User: The target is a bacterial DUF4160 domain-containing protein: MPTFLQVGPYSFIFFSSDQREPAHIHVKRDRKLAKYWLDPITLEKNRGFKEHELNQIAKLITEHQPAILSAWHDYFDP

The starting nanobody, numbered sequentially along its chain, is: QVQLQESGGGLVQAGGSLRLTCALSERISSFESLGWFRQPPGKEREFVASLLEFNGRTHYTDSVKGRFTISRDNAENTLYLQMNSLKTEDTAVYYCAASSLIVVTGPEYYKYWGQGTQVTVSS

Backbone model:
């Protein structure tokens, strides 16, 4: 699973088998994992992150959304 | 204990307008997300509009874009939904909702809900 972006303790990751779903990104820290849709940005799944961590993550995704969306389409819609 | 109360629903002819109001018992700025959802007869609750606190951005479901406007008044502690150019398809119970999470559409992540107000659009 290649990391697209590392910001502080958070790894932003695409899973190679995600092609059938709308654009999304996974965020990992240690054993914690969350999934966010990208258009619009919204939480889909959360394993282990606290609310303040999820809000930090959502703000980071918002800041980087154009690059993450572009990377998604480059990876899954070549 | 957070309480939300909708008002402003009613019967309106197609093409008409209504303004829904949601009064909050807590400071409106203490929530990260504010939203309106609706439940049409015999259907599941669906997303209508949301407003994010941290960046002020609004989001709308496609079927209401250009017709509905979500807004707020911090001094009055109130969330609004201005509904213009109403269609019979807009008939539903409308709910306001609030979350401590930055979310847009997922109702499962809105922790606080009003009791709903009926909007009926006649042809």
């Amino acid at each position: 699973m290649p990391t697209f972006l590392q910001v502080g303790p958070y790894s932003f990751i695409f899973f190679s088998s995600d092609q059938r779903e709308p654009a999304h990104i996974h965020v990992k820290r240690d054993r914690k994992l969350a999934k966010y849709w990208l258009d619009p940005i919204t939480l889909e799944k959360n394993r282990g992150f606290k609310e303040h961590e999820l809000n930090q993550i959502a703000k980071l995704i918002t800041e980087h959304q154009p690059a993450i969306l572009s990377a998604w389409h480059d990876y899954f819609d070549p | 204990q957070v309480q939300l109360q909708e008002s402003g629903g009613g019967l309106v002819q197609a093409g008409g307008s209504l303004r829904l109001t949601c009064a909050l018992s807590e400071r409106i700025s203490s929530f990260e997300s504010l939203g309106w959802f609706r439940q049409p007869p015999g259907k599941e609750r669906e997303f209508v509009a949301s407003l994010l606190e941290f960046n002020g951005r609004t989001h709308y479901t496609d079927s209401v874009k250009g017709r509905f406007t979500i807004s707020r008044d911090n001094a009055e502690n109130t969330l609004y939904l201005q509904m213009n150019s109403l269609k019979t398809e807009d008939t539903a119970v409308y709910y306001c909702a609030a979350s401590s999470l930055i979310v847009v559409t997922g109702p499962e992540y809105y922790k606080y809900w009003g009791q709903g107000t009926q909007v009926t659009v006649s042809s």

Expert: All structures here, and all verdicts on binding, are computed rather than measured.

User: Binder Leu52 in CDR2 has no steady target contact, and Val103 in CDR3 grazes target Thr42 and Leu43. True or false: Leu52Tyr/Val103Ile makes a weaker binder.

Expert: True, it is predicted to be weaker, so the start remains the running best. Tyr52 finds no steady partner. Ile103 rests against target Ile41 and Thr42 and takes over binder Val104's backbone hydrogen bond to Thr42, while Val104 leaves target Pro40. That rearrangement may be the cost, though neither mutation is isolated.

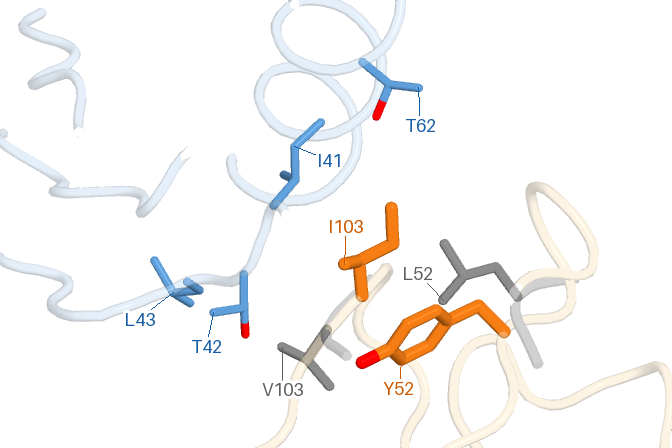
Val103Ile and Leu52Tyr, with old side chains gray, new ones orange, and target Ile41, Thr42, Leu43 and Thr62 blue. In every panel, a dashed line is a polar contact in that particular model; the text goes by what most predictions agree on, which may be fewer bonds.

User: In CDR3, Val104 touches target Pro40 and hydrogen-bonds through its backbone to Thr42, while Tyr109 meets target Leu43 and bonds to Glu44's backbone. Is Val104Met/Tyr109Ile bad news for binding?

Expert: Yes, predicted binding suffers. Met104 keeps Pro40 but switches its backbone bond to target Ile41. Ile109 only brushes Leu43 and has no hydroxyl to bond with. Either change could loosen the loop's hold on the target strand.

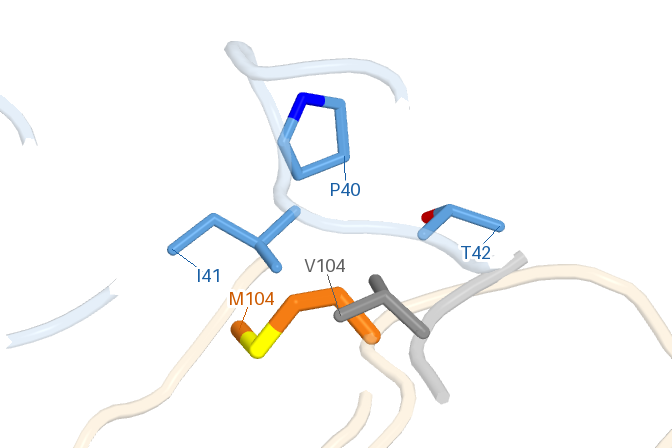
Val104Met beside target Pro40, Ile41 and Thr42.

User: Phe54 in CDR2 lies against target Lys59 and Thr62, and Thr105 in CDR3 skims target Pro40 and Thr42. Suppose Phe54Trp/Thr105Asn were present. Would the binder be poorer?

Expert: No, it is predicted to be better, and this variant becomes the running best. Both positions keep their partners, so the contacts don't explain the gain. The larger tryptophan ring may cover the target helix more fully, but Asn105 could also contribute.

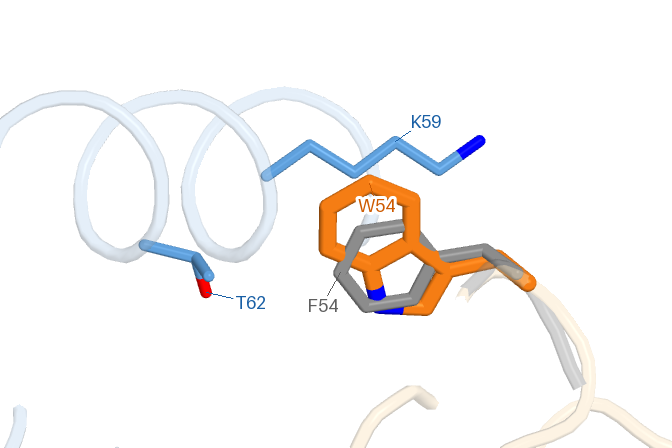
Phe54Trp beside target Lys59 and Thr62.

User: His59 in CDR2 now rests on target Pro40. Should His59Met go into the affinity-maturation round?

Expert: No, it seems to undermine predicted binding severely. Met59 hardly reaches Pro40. Flat aromatic rings often sit well against proline, and a flexible chain probably cannot reproduce that fit.

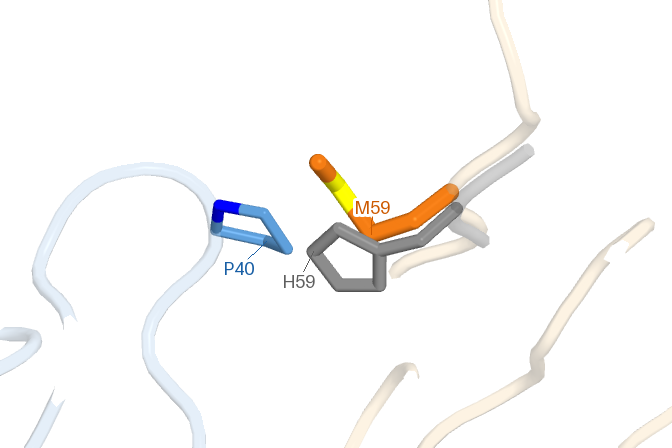
His59Met beside target Pro40.

User: Leu101 in CDR3 contacts target Glu51 and Leu54, while binder Val103 still grazes the strand. Might you tell me whether Leu101Ile/Val103Gln weakens binding?

Expert: It is predicted to strengthen it, in fact, and both mutations are kept. Ile101 retains the same helix partners. Gln103 hydrogen-bonds to target Thr42 and Leu43's backbone, so its amide plausibly satisfies polar groups that valine cannot, although its share is not isolated. Binder Glu32 also gains contact with target Asn55, and binder Tyr109 moves its bond to target Asn46's backbone.

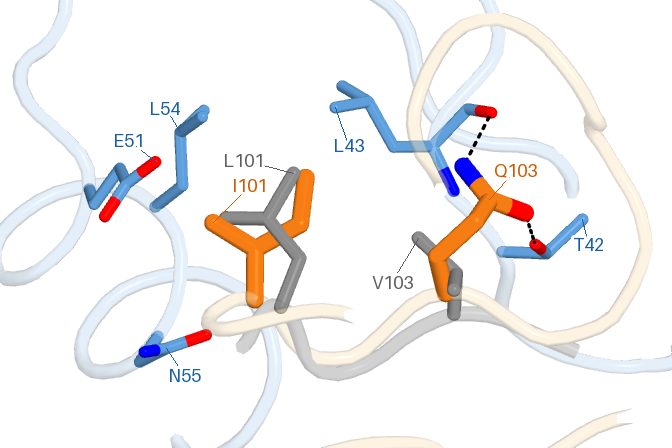
Leu101Ile and Val103Gln among target Thr42, Leu43, Glu51, Leu54 and Asn55.

User: Ile102 in CDR3 nestles against target Asn55, Ala58 and Lys59, with a backbone bond to Asn55. Binder Asn105 skims target Thr42. True or false: Ile102Leu/Asn105Trp weakens binding.

Expert: True, the predicted drop is large. Leu102 keeps the backbone bond but fits snugly only against Ala58, and binder Ser100 loses its bond to target Glu51. Trp105 gains contact with target Pro40 and Thr42. Leucine's different branching may suit the helix poorly, or the bulky tryptophan may displace the loop.

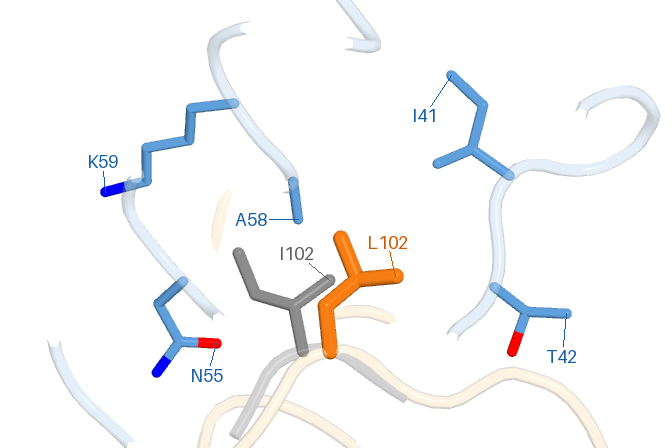
Ile102Leu with target Ile41, Thr42, Asn55, Ala58 and Lys59.

User: Gly106 in CDR3 has no lasting target contact. Real talk, is Gly106Asn bad news?

Expert: No, good news: predicted binding rises, and Asn106 joins the running best. It only brushes target Glu44, which explains little. Replacing a flexible glycine may steady the loop.

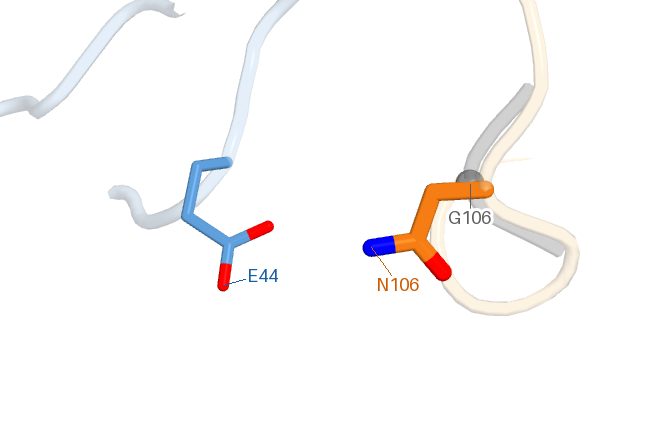
Gly106Asn near target Glu44.

User: Ser100 in CDR3 hydrogen-bonds to target Glu51 and, through its backbone, to Asn55. Binder Ile101 touches target Glu51 and Leu54. With Ser100Asn/Ile101Tyr, would the binder be poorer?

Expert: Yes, poorer than the running best in the prediction. Asn100 keeps the backbone bond but merely touches Glu51, Tyr101 keeps both partners, and binder Glu32 leaves Asn55. The tyrosine ring may be too bulky here, though the two effects are not separated.

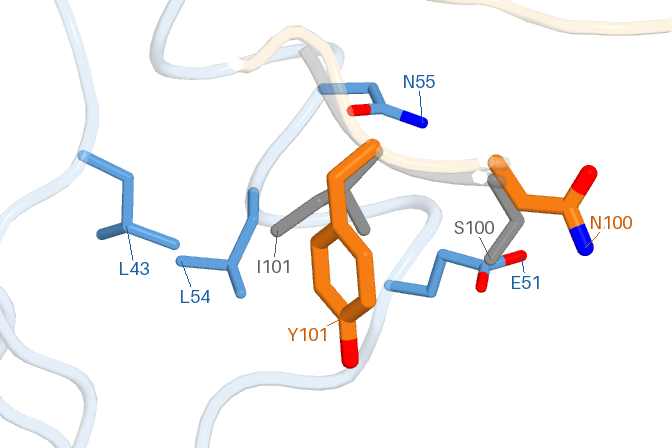
Ile101Tyr and Ser100Asn with target Leu43, Glu51, Leu54 and Asn55.

User: Binder Ile101 still sits on that helix, and Tyr109 engages target Leu43 and Asn46's backbone. Should Ile101Tyr/Tyr109Arg go into affinity maturation?

Expert: No, it is expected to undermine binding badly. Tyr101 adds contact with Leu43, while Arg109 keeps Leu43 and bonds to target Glu44's backbone instead. Binder His59 loses target Pro40, binder Glu32 loses target Asn55, and binder Gln103 loses its bond to target Thr42. The pair seems to shift the nanobody away from several useful contacts.

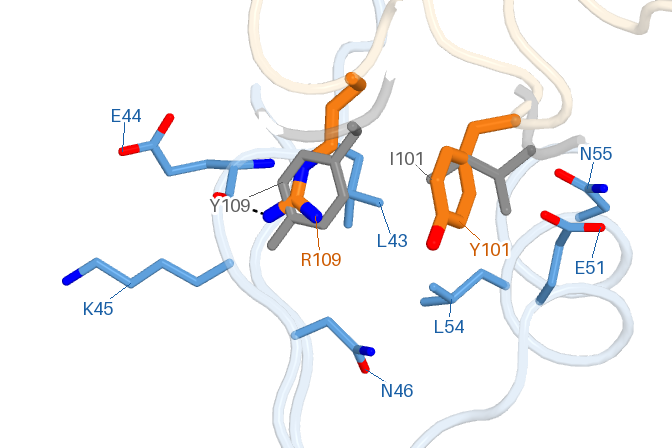
Ile101Tyr and Tyr109Arg with target Leu43 through Asn46, Glu51, Leu54 and Asn55.

User: Glu32 in CDR1 leans on target Asn55, and binder Tyr109 holds the strand as before. I wonder whether Glu32His/Tyr109Val makes a weaker binder.

Expert: Yes, a weaker one, as modelled. His32 still meets Asn55. Val109 touches target Leu43 but lacks the bond to Asn46, and binder Gln103 and Val104 lose their bonds to target Thr42. Tyrosine's reach and hydroxyl may help position the loop, though His32 could share the blame.

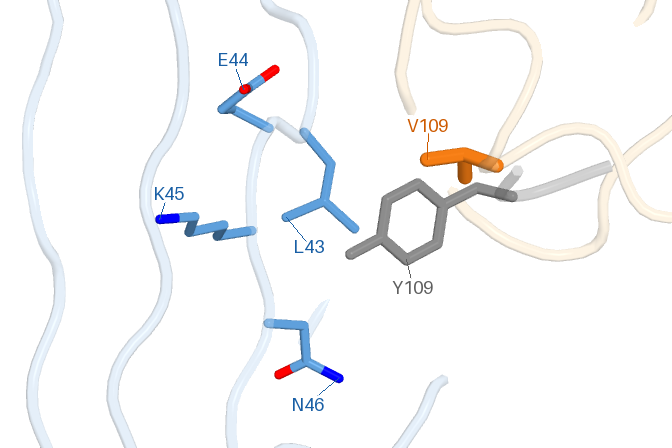
Tyr109Val beside target Leu43, Glu44, Lys45 and Asn46.

User: Binder Val104 now sits against target Pro40 and Thr42, with its backbone bonded to Thr42. True or false: Val104Met alone weakens binding.

Expert: True, computed binding weakens. Met104 again keeps Pro40 and bonds to target Ile41's backbone. Binder Gln103 loses its hydrogen bonds, although Asn105 gains one to target Thr42. Compact valine probably keeps the loop aligned with the strand in a way the longer methionine does not.

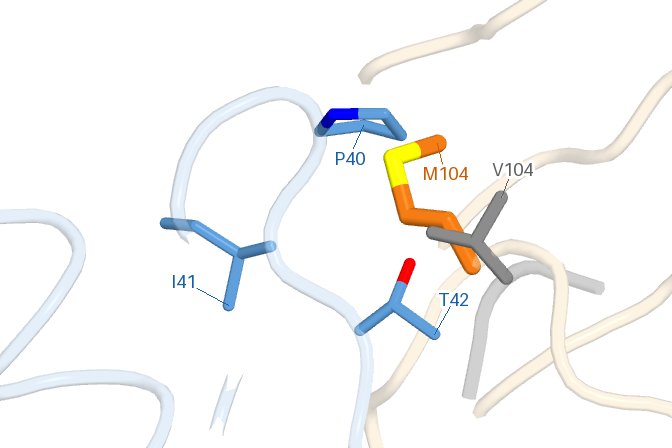
Val104Met with target Pro40, Ile41 and Thr42.

User: Binder Ser100 bonds to target Glu51 and Asn55. Is Ser100Arg bad news for binding?

Expert: No, the prediction is neutral news, and serine stays. Arg100 keeps the backbone bond to Asn55 but loses the Glu51 bond and forms no salt bridge in its place. The serine's bond to Glu51 therefore looks dispensable.

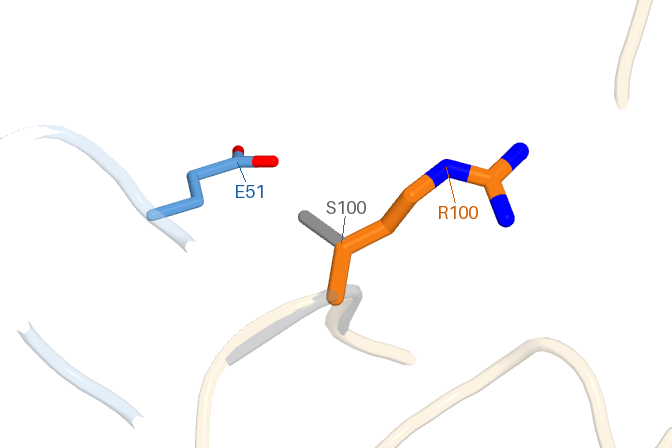
Ser100Arg near target Glu51.

User: Suppose that serine, with those same bonds, lost its side chain through Ser100Gly. Would the binder be poorer?

Expert: No, it is predicted to be about as good, and the running best is unchanged. Gly100 also keeps only the bond to target Asn55. With both large and tiny residues tolerated, the backbone seems to do the work, which casts suspicion on tyrosine in Ser100Asn/Ile101Tyr.

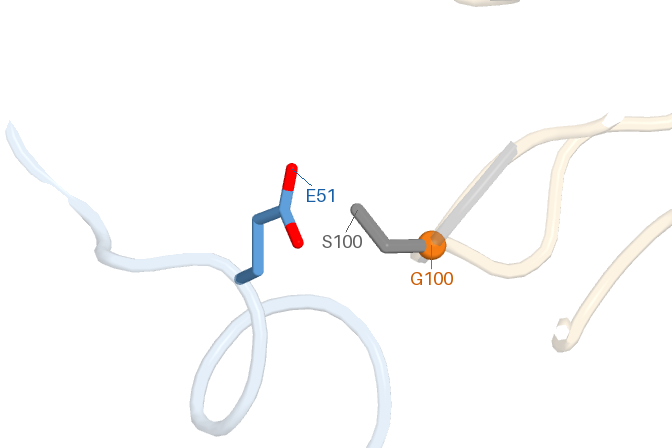
Ser100Gly near target Glu51.

User: Binder Gln103 bonds to target Thr42 and Leu43, and its neighbour Val104 holds target Pro40 and Thr42. Should Gln103Tyr/Val104His go into the maturation round?

Expert: No, predicted binding falls sharply. Tyr103 reaches target Ile41, Ala58 and Thr62, bonding to Thr62 and, backbone to backbone, to Leu43. His104 leaves Pro40 and only skims Thr42 and Leu43. The new contacts apparently cannot replace the grip of glutamine and valine, though either mutation could be responsible.

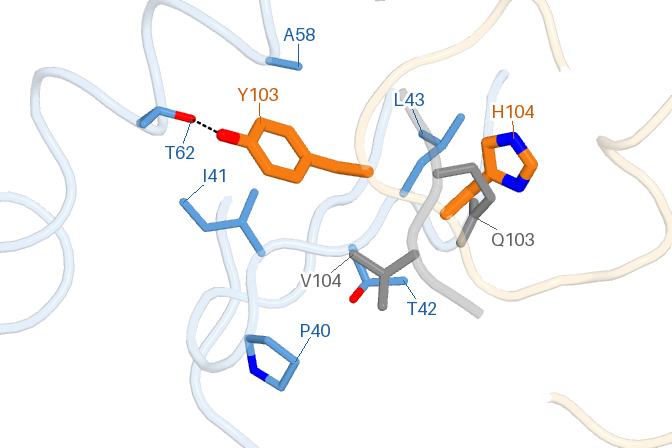
Gln103Tyr and Val104His with target Pro40 through Leu43, Ala58 and Thr62.

User: Binder Ile101 lies against target Glu51 and Leu54, and binder Asn105 grazes target Thr42. Could you tell me if Ile101Gly/Asn105Thr makes a weaker binder?

Expert: Yes, a far weaker one by prediction. Gly101 makes a backbone bond to Glu51 but has no side chain to cover Leu54. Thr105 bonds through its backbone to Thr42, and binder Asn106 bonds to target Leu43's backbone, while binder Glu32 leaves target Asn55. Lost hydrophobic packing plausibly outweighs the added bonds, though glycine is not tested alone.

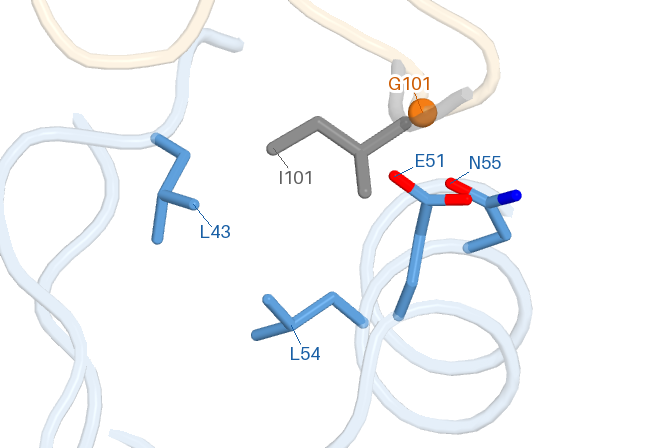
Ile101Gly with target Leu43, Glu51, Leu54 and Asn55.

User: Leu34 in CDR1 and Leu52 in CDR2 make no steady target contact. True or false: Leu34Ile/Leu52Val weakens binding.

Expert: False; predicted binding barely shifts, and neither is carried forward. Both new residues stay off the target, and a salt bridge between binder Lys111 and target Glu51 brings no evident benefit. These conservative swaps probably disturb little.

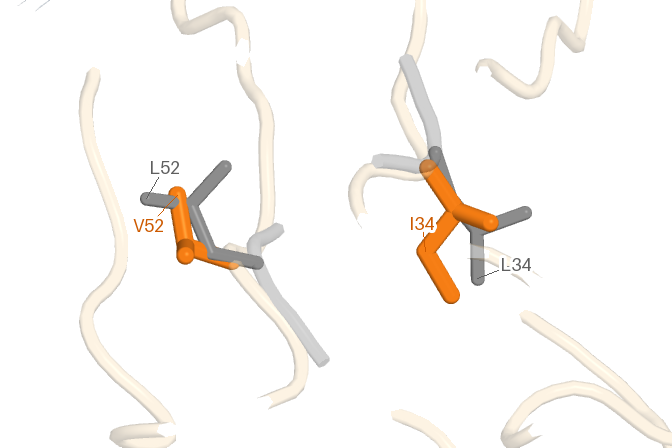
Leu34Ile and Leu52Val, with no target residue close enough to draw.

User: Which design is best overall?

Expert: The one carrying Phe54Trp/Leu101Ile/Val103Gln/Thr105Asn/Gly106Asn, predicted to bind far better than the start, with a confidently modelled interface: QVQLQESGGGLVQAGGSLRLTCALSERISSFESLGWFRQPPGKEREFVASLLEWNGRTHYTDSVKGRFTISRDNAENTLYLQMNSLKTEDTAVYYCAASSIIQVNNPEYYKYWGQGTQVTVSS

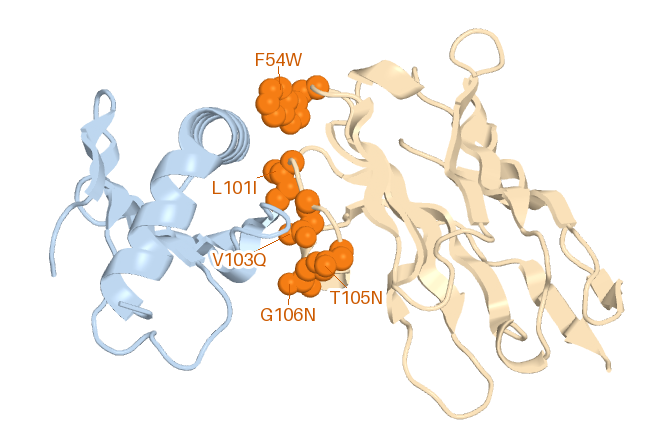
The final complex, with the target pale blue, the binder pale orange and side chains that differ from the start as orange spheres.

User: What does this target want from a binder?

Expert: The predictions favor a CDR3 that spans the target's helix and neighbouring strand, supported by CDR2. Against the helical face from target Glu51 to Thr62, they favor branched hydrophobic side chains at binder Ile101 and Ile102, a broad aromatic at Trp54, and backbone bonds to target Asn55. Along target Pro40 to Asn46, they favor a hydrogen-bonding amide at binder Gln103, compact Val104, and the rings of His59 and Tyr109. Asparagine is preferred to glycine at binder position 106, while position 100 accepts serine, arginine or glycine.

They argue most directly against methionine at binder positions 59 and 104. Paired mutations also suggest avoiding glycine or tyrosine at 101, leucine at 102 and replacement of Tyr109, along with bulk that adds contacts at the expense of the existing hold on target Pro40 and Thr42.